A tryptophan lies on a strand of the target, a PilZ domain-containing protein from Nitrospirota, with arginines, a tyrosine and a glutamate nearby. The site therefore mixes aromatic rings with charges of both signs.

Target sequence: MIECREHPRIPLELQVFFSTAGHTEIREGTTFDISAGGCAVTSSTPVNPGAGVRLLIRATDLGSPITVHAASVRWARYGEFGVEFLNLTDLDRSRLSRLLHVVAPRSSPRN

The binder is an antibody Fv, which starts as: VH: QVQLVQSGAEVKKPGASVKVSCKAFGYTFTRSYIHWVRQAPGQGLEWVGWINAGNGNTNYAQKFQGRVTMTRDTSISTAYMELSRLRSDDTAVYYCAREIRPDLKVDIWGQGTMVTVSS VL: DIQMTQSPSSVSASVGDRVTIACRASESVSFLLNWYQQRPGKAPQLLIYAADHLQSGVPSRFSGSGSGTDFTLTINSLQPEDFATYYCQQTDFAPVTFGGGTKLEIK

Backbone model:
């Protein structure tokens, strides 16, 4: 199942850096949707569904980036891709949860 | 509720242009692609193109490249499709349909706008 | 462009039958395939998205399967209201393309 039904998705634009399995280069993108379990990213770098990625998500109010040590690309098209998070530390999970709670009251909710 | 409401039927002569509107209700318009799909009488569905309502980027089927222009006005949550140099084989019902990014589904369709091109 | 070939072009069946409609893409579209029902005079309605995800409000007798190039819509226990034309649609690549449609007639 490619949808994270258990996690509300927040429209939120954050800078991300990512690398894909088998590639050494760090690539850049921007989120446009994020939840506790995944995010959607705009990037000029093509990725393939099923690929493993590692992501660094920058949130300015956290100081250091949130590290997603393992994620899987669930879909890719139109210069966009979506990932499911597979591995976050407890610390990074907590930091992500705080970010989403702080932003959700001020963001435009999904209709 | 979430809906797309299109402008009314149009009758045009060959060589004219038509502009169909599609007003969105009940959701954040700028988070969606708006697809345009037409259906000639008795025929199947044919994709014309899409517009990203957030940034205005478009993608048109090659068949319509050079004759179609898709725009939107975010202040009134409305998408437009303009088709120029009309021919009789452009006679069709024109639908708009939304795809919320990144849901990967085209789930809400407008009621359709009949465009008839006749001499 | 990705060509979508739908078969059969029409089918007649009785209430209670199981009906299977096939859709084949000219190249892989991963799981990015949707199925629509269109009743005469109405806009298409989404049945299945992402190959096998049932849209909210759609009866569970509808199901989708497949990935890559070969996809199937199945209607279990056909009902009289299922008289319609069915279309597949790939959204992996622009231009977005539809199958030619399958007209389902109820005996």
């Amino acid at each position: 199942m490619i949808e994270c039904r258990e996690h509300p998705r927040i429209p939120l634009e954050l800078q991300v850096f990512f690398s894909t399995a088998g590639h050494t280069e760090i690539r850049e993108g921007t989120t446009f949707d994020i939840s506790a379990g995944g995010c959607a990213v705009t990037s000029s770098t093509p990725v393939n569904p099923g690929a493993g990625v590692r992501l660094l998500i920058r949130a300015t109010d956290l100081g250091s980036p949130i590290t997603v040590h393992a994620a899987s690309v669930r879909w890719a098209r139109y210069g966009e891709f979506g990932v499911e998070f597979l591995n976050l530390t407890d610390l990074d999970r907590s930091r992500l949860s705080r970010l989403l709670h702080v932003v959700a009251p001020r963001s435009s909710p999904r209709n | 509720q979430v809906q797309l409401v299109q402008s009314g039927a149009e009758v045009k002569k060959p060589g004219a242009s038509v502009k169909v509107s599609c007003k969105a209700f009940g959701y954040t318009f700028t988070r969606s692609y708006i697809h345009w799909v037409r259906q000639a009488p008795g025929q199947g569905l044919e994709w014309v193109g899409w517009i990203n309502a957030g940034n205005g980027n478009t993608n048109y089927a090659q068949k319509f490249q050079g004759r179609v222009t898709m725009t939107r006005d975010t202040s009134i949550s409305t998408a437009y499709m303009e088709l120029s140099r009309l021919r009789s084989d452009d006679t069709a019902v024109y639908y708009c349909a939304r795809e919320i990014r990144p849901d990967l589904k085209v789930d809400i369709w407008g009621q359709g706008t009949m465009v008839t091109v006749s001499s | 462009d990705i060509q979508m070939t739908q078969s059969p072009s029409s089918v007649s069946a009785s209430v209670g039958d199981r009906v299977t409609i096939a859709c084949r893409a000219s190249e892989s579209v991963s799981f990015l395939l949707n199925w629509y029902q269109q009743r005469p005079g109405k806009a298409p309605q989404l049945l299945i998205y992402a190959a096998d995800h049932l849209q909210s409000g759609v009866p569970s007798r509808f199901s989708g399967s497949g990935s890559g190039t070969d996809f199937t819509l199945t209607i279990n226990s056909l009902q009289p209201e299922d008289f319609a034309t069915y279309y597949c649609q790939q959204t992996d690549f622009a231009p977005v393309t539809f199958g030619g449609g399958t007209k389902l007639e109820i005996k």

Every structure and binding effect described here is a computer prediction, not a measurement. Numbering is sequential along each chain; binder residues are marked VH or VL, and unmarked residues belong to the target. Each variant is made from, and compared with, the best design so far, called the baseline. The starting Fv has no reliably modelled position on the target.

VH p.Arg101Lys, in CDR-H3, is predicted to weaken binding. Lysine keeps the positive charge but lacks arginine's flat guanidinium group. Neither design docks convincingly, so contacts cannot explain the difference.

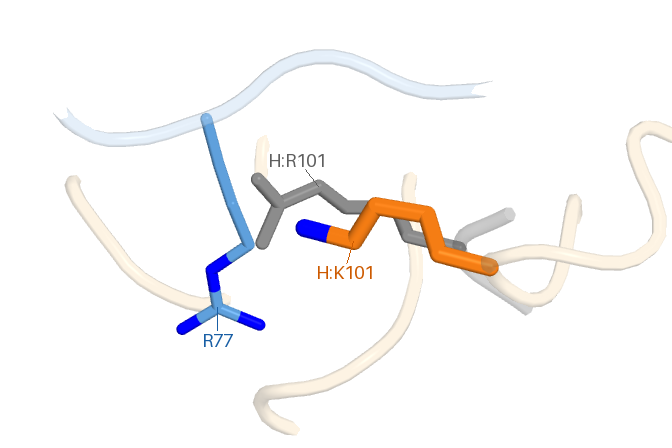
VH p.Arg101Lys near target Arg77, with the old binder laid onto the new pose, the old side chain gray, the new one orange and the target blue. Here and below, any dashes link polar atoms that lie close in one sampled model; some don't hold up in repeat predictions, and the text doesn't count them.

VH p.Pro102Gly is far superior by the score and becomes the baseline. The Fv now adopts a well-defined pose, with the backbone of this CDR-H3 glycine hydrogen-bonded to Arg9. Proline restricts the backbone, so its removal plausibly lets the loop take a shape that fits the site.

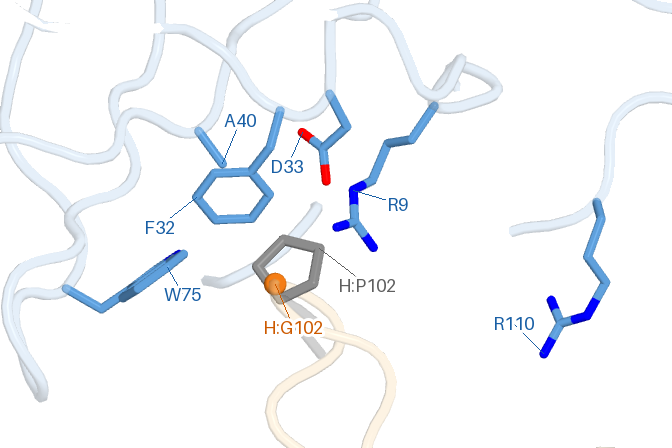
VH p.Pro102Gly among target residues including Arg9, Phe32, Asp33 and Trp75.

With VH p.Arg101Leu, the modelled interaction gets much weaker. In the baseline, the arginine rests against Phe32, hydrogen-bonds to Thr42 and forms a salt bridge with Glu80. Leucine offers only a nonpolar surface, and the variant cannot be placed reliably.

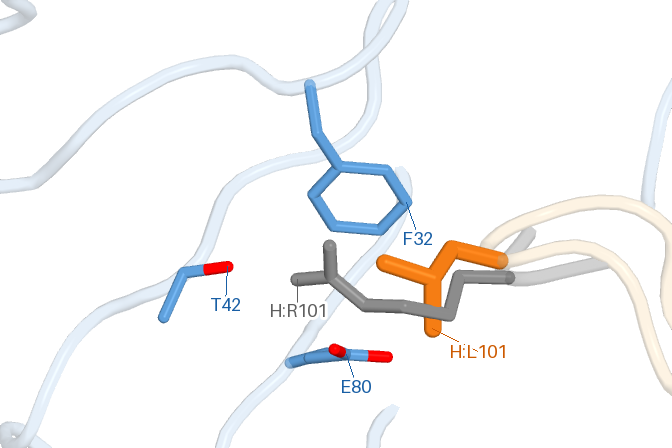
VH p.Arg101Leu overlaid on the baseline pose, with target Phe32, Thr42 and Glu80.

VL p.Thr91Trp, in CDR-L3, makes a far poorer predicted binder. Threonine hydrogen-bonds to Arg77 through its backbone and its side chain, whereas tryptophan merely lies against that residue. The bulky indole may push the loop out of bonding position.

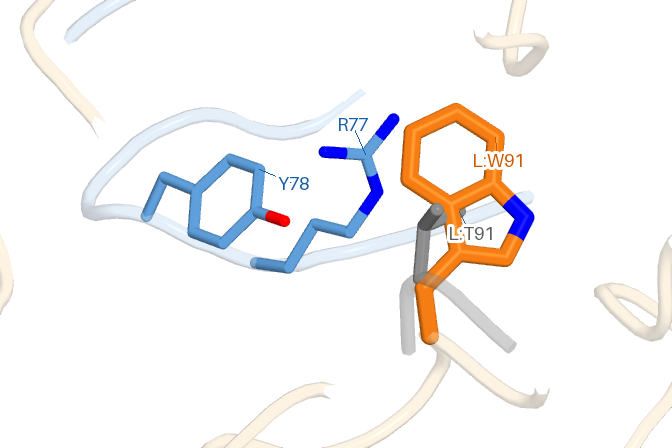
VL p.Thr91Trp beside target Arg77 and Tyr78.

VL p.Ser30Asn/p.His53Asn is predicted to boost binding, and both edits are carried forward. In CDR-L1, the serine has no lasting contact, while its replacement brushes Pro49 and Arg74. In CDR-L2, faint contact with Met1 and Glu3 gives way to faint contact with Ile2. These small changes explain little, and neither edit can be credited alone.

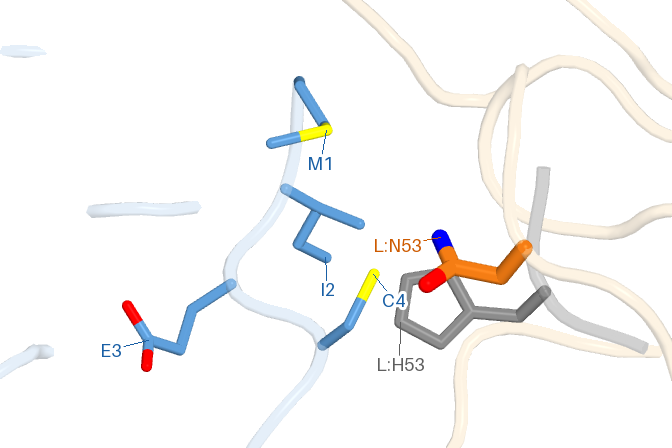
VL p.His53Asn near target Met1, Ile2, Glu3 and Cys4.

VH p.Tyr33Trp/p.Lys105Asp is far inferior by the score. The CDR-H1 tyrosine packs against Tyr78 and hydrogen-bonds to Glu80; tryptophan only leans on Glu80, although VL Ala94 gains contact with Tyr78. VH position 105, in CDR-H3, has no stable contact before or after. Losing the tyrosine's interactions is a likely cause, but the charge reversal could also contribute.

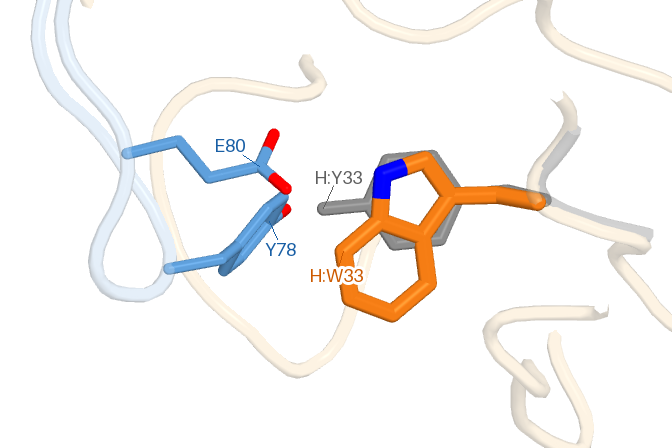
VH p.Tyr33Trp with target Tyr78 and Glu80.

VH p.Arg101Gly is predicted to diminish binding sharply. No side chain remains to meet Phe32, Thr42 or Glu80, and the pose becomes uncertain. Together with the leucine and lysine results, this suggests that both arginine's charge and its shape matter.

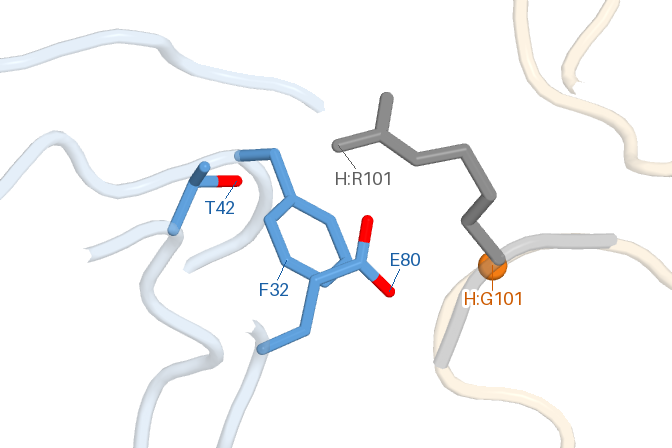
VH p.Arg101Gly overlaid on the baseline pose, with target Phe32, Thr42 and Glu80.

Under VH p.Gly102Tyr/VL p.Thr91Ser, the modelled interaction gets far weaker. In this baseline the glycine grazes Phe32, Asp33 and Trp75, and the threonine bonds to Arg77; the variant has no dependable pose. A tyrosine ring may not fit where glycine sits, but its effect cannot be separated from the serine's.

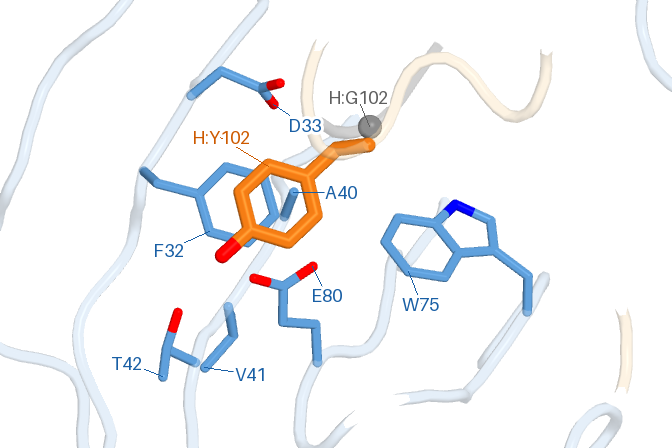
VH p.Gly102Tyr overlaid on the baseline pose, among target residues including Phe32, Asp33 and Trp75.

VH p.Tyr27Ala/p.Tyr33Ser, both in CDR-H1, gives a much poorer predicted binder. VH position 27 makes no persistent contact either way. The serine loses the tyrosine's hold on Tyr78 and Glu80, and VH Arg101 loses its hydrogen bond to Thr42. A new bond from the VL Thr91 backbone to Tyr78 does not compensate. Serine is probably too short, though the alanine might also disturb the loop.

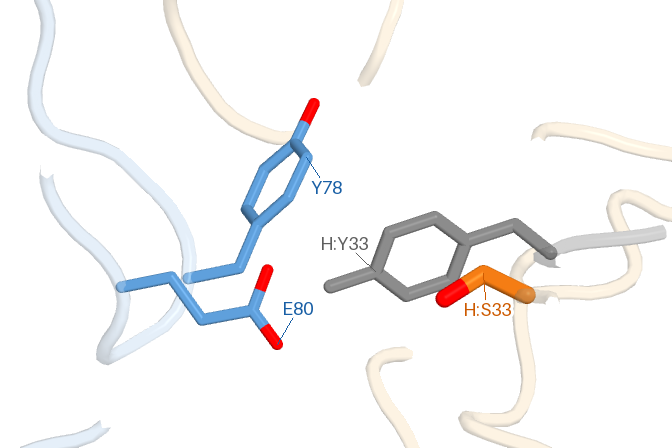
VH p.Tyr33Ser with target Tyr78 and Glu80.

VL p.Thr91Gln is inferior by the score. The hydrogen bonds to Arg77 disappear, leaving only glancing contact with Arg77 and Tyr78. Glutamine is polar like threonine but longer, so polarity alone seems insufficient here.

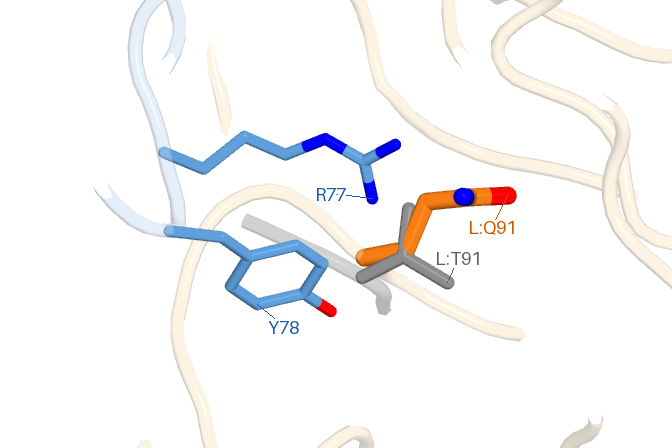
VL p.Thr91Gln beside target Arg77 and Tyr78.

VL p.Phe93Ser is predicted to strengthen binding and joins the baseline. Neither residue holds a steady contact from this CDR-L3 position, so the interface offers no direct explanation. An indirect effect on the loop is possible.

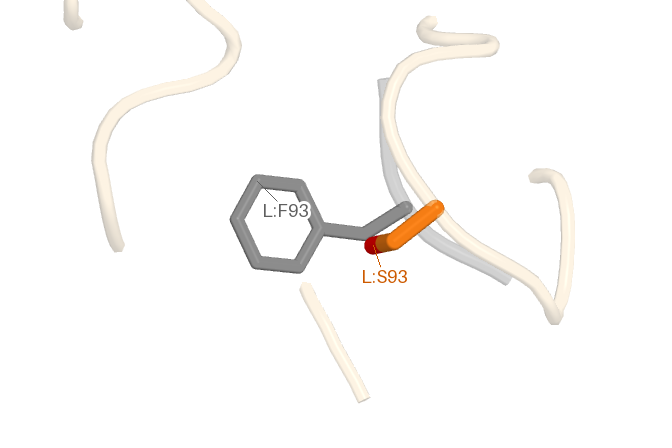
VL p.Phe93Ser, with no target residue close enough to be drawn.

VH p.Tyr33Asn is predicted to weaken binding greatly. Contact with Tyr78 and Glu80 vanishes at this position. The VL Thr91 backbone again gains a bond to Tyr78, while VL Asn30 loses the hydrogen bond it makes to the Arg74 backbone in this baseline. This single edit isolates the tyrosine's importance: apparently its ring supplies packing while holding the hydroxyl within reach of the glutamate.

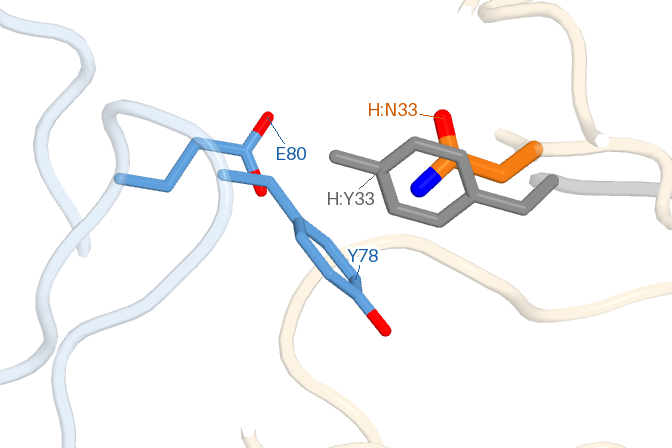
VH p.Tyr33Asn with target Tyr78 and Glu80.

VL p.Thr91Tyr yields a poorer predicted binder. The backbone hydrogen bond to Arg77 survives, but the side-chain bond does not. VL Asn30 also loses its bond to the Arg74 backbone, and VL Phe31 its packing against Trp75, suggesting that the ring unsettles neighbouring CDR-L1.

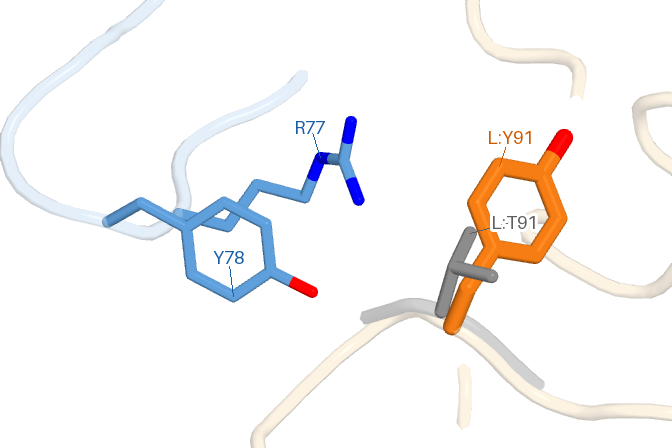
VL p.Thr91Tyr beside target Arg77 and Tyr78.

With VL p.Val96Met, in CDR-L3, the modelled interaction gets weaker. Valine only skims Tyr78, whereas methionine packs against it, and the VL Ala94 backbone gains a hydrogen bond to it. However, VH Tyr33 loses its own packing on that ring. The new contacts may displace a more valuable one.

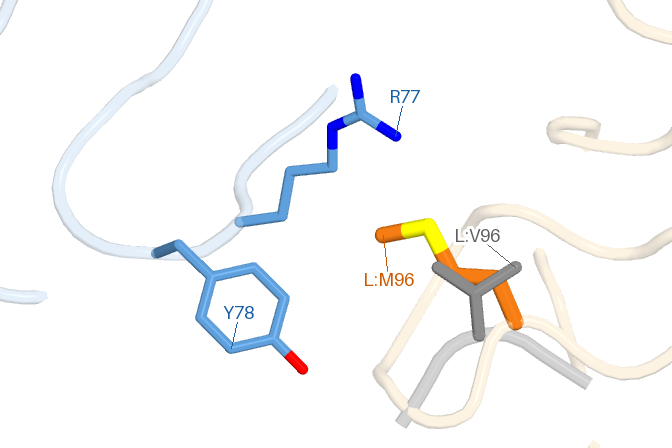
VL p.Val96Met near target Arg77 and Tyr78.

VL p.Thr91Leu is about level by the score, and the baseline keeps threonine. Leucine retains the backbone bond to Arg77 and gives up the side-chain bond, while VH Trp50 gains a hydrogen bond to Tyr78. Threonine's hydroxyl thus appears replaceable when the backbone bond and surrounding contacts survive, perhaps with help from the new bond.

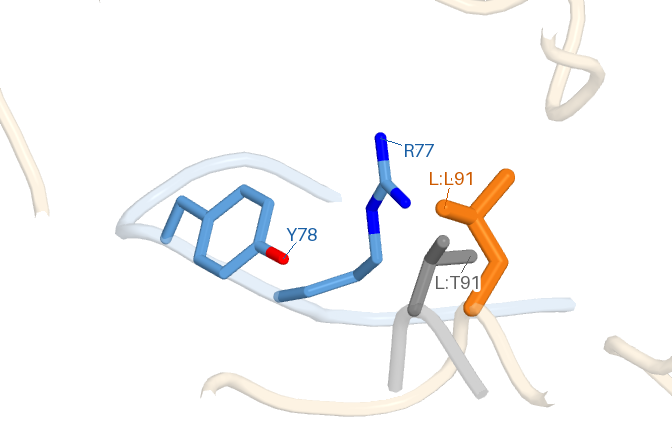
VL p.Thr91Leu beside target Arg77 and Tyr78.

The best design overall carries VH p.Pro102Gly and VL p.Ser30Asn/p.His53Asn/p.Phe93Ser. It is a far better predicted binder than the start, with a confidently modelled interface.

Its sequence is: VH: QVQLVQSGAEVKKPGASVKVSCKAFGYTFTRSYIHWVRQAPGQGLEWVGWINAGNGNTNYAQKFQGRVTMTRDTSISTAYMELSRLRSDDTAVYYCAREIRGDLKVDIWGQGTMVTVSS VL: DIQMTQSPSSVSASVGDRVTIACRASESVNFLLNWYQQRPGKAPQLLIYAADNLQSGVPSRFSGSGSGTDFTLTINSLQPEDFATYYCQQTDSAPVTFGGGTKLEIK

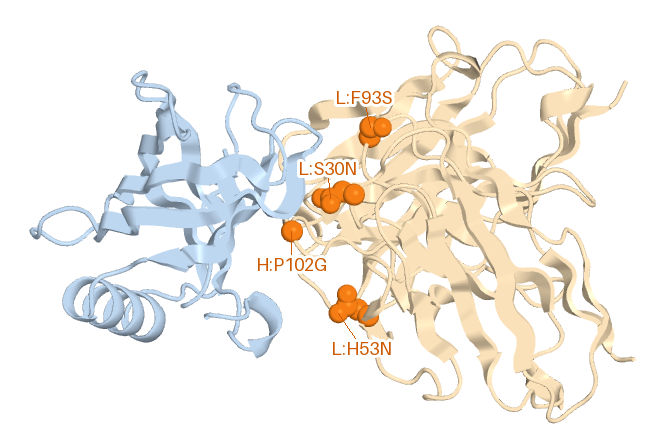
The whole final complex, with the target pale blue, the binder pale orange and the side chains that differ from the start as orange spheres.

On the VH side, the predictions favor Arg101 of CDR-H3 for packing against target Phe32 and pairing with target Glu80. Beside it they favor a flexible VH Gly102, whose backbone bonds to Arg9. VH Tyr33 provides a ring for Tyr78 and a hydroxyl for Glu80. Other modelled contacts go untested: VH Glu99 forms a salt bridge with Arg77, while VH Arg31, VH Trp50 and VH Leu104 rest against Pro11, Tyr78 and Trp75, respectively.

On the VL side, they favor a residue at position 91 that keeps its backbone bonded to Arg77 without disturbing its neighbours, as threonine and leucine do. VL Asn30 bonds to the Arg74 backbone, the aromatic VL Phe31 covers Arg74 and Trp75, and serine is preferred to phenylalanine at VL position 93. The predictions argue against replacing VH Arg101 or VH Tyr33, against proline and possibly bulk at VH position 102, against large rings or glutamine at VL position 91, and against extra packing on Tyr78 that comes at the expense of VH Tyr33.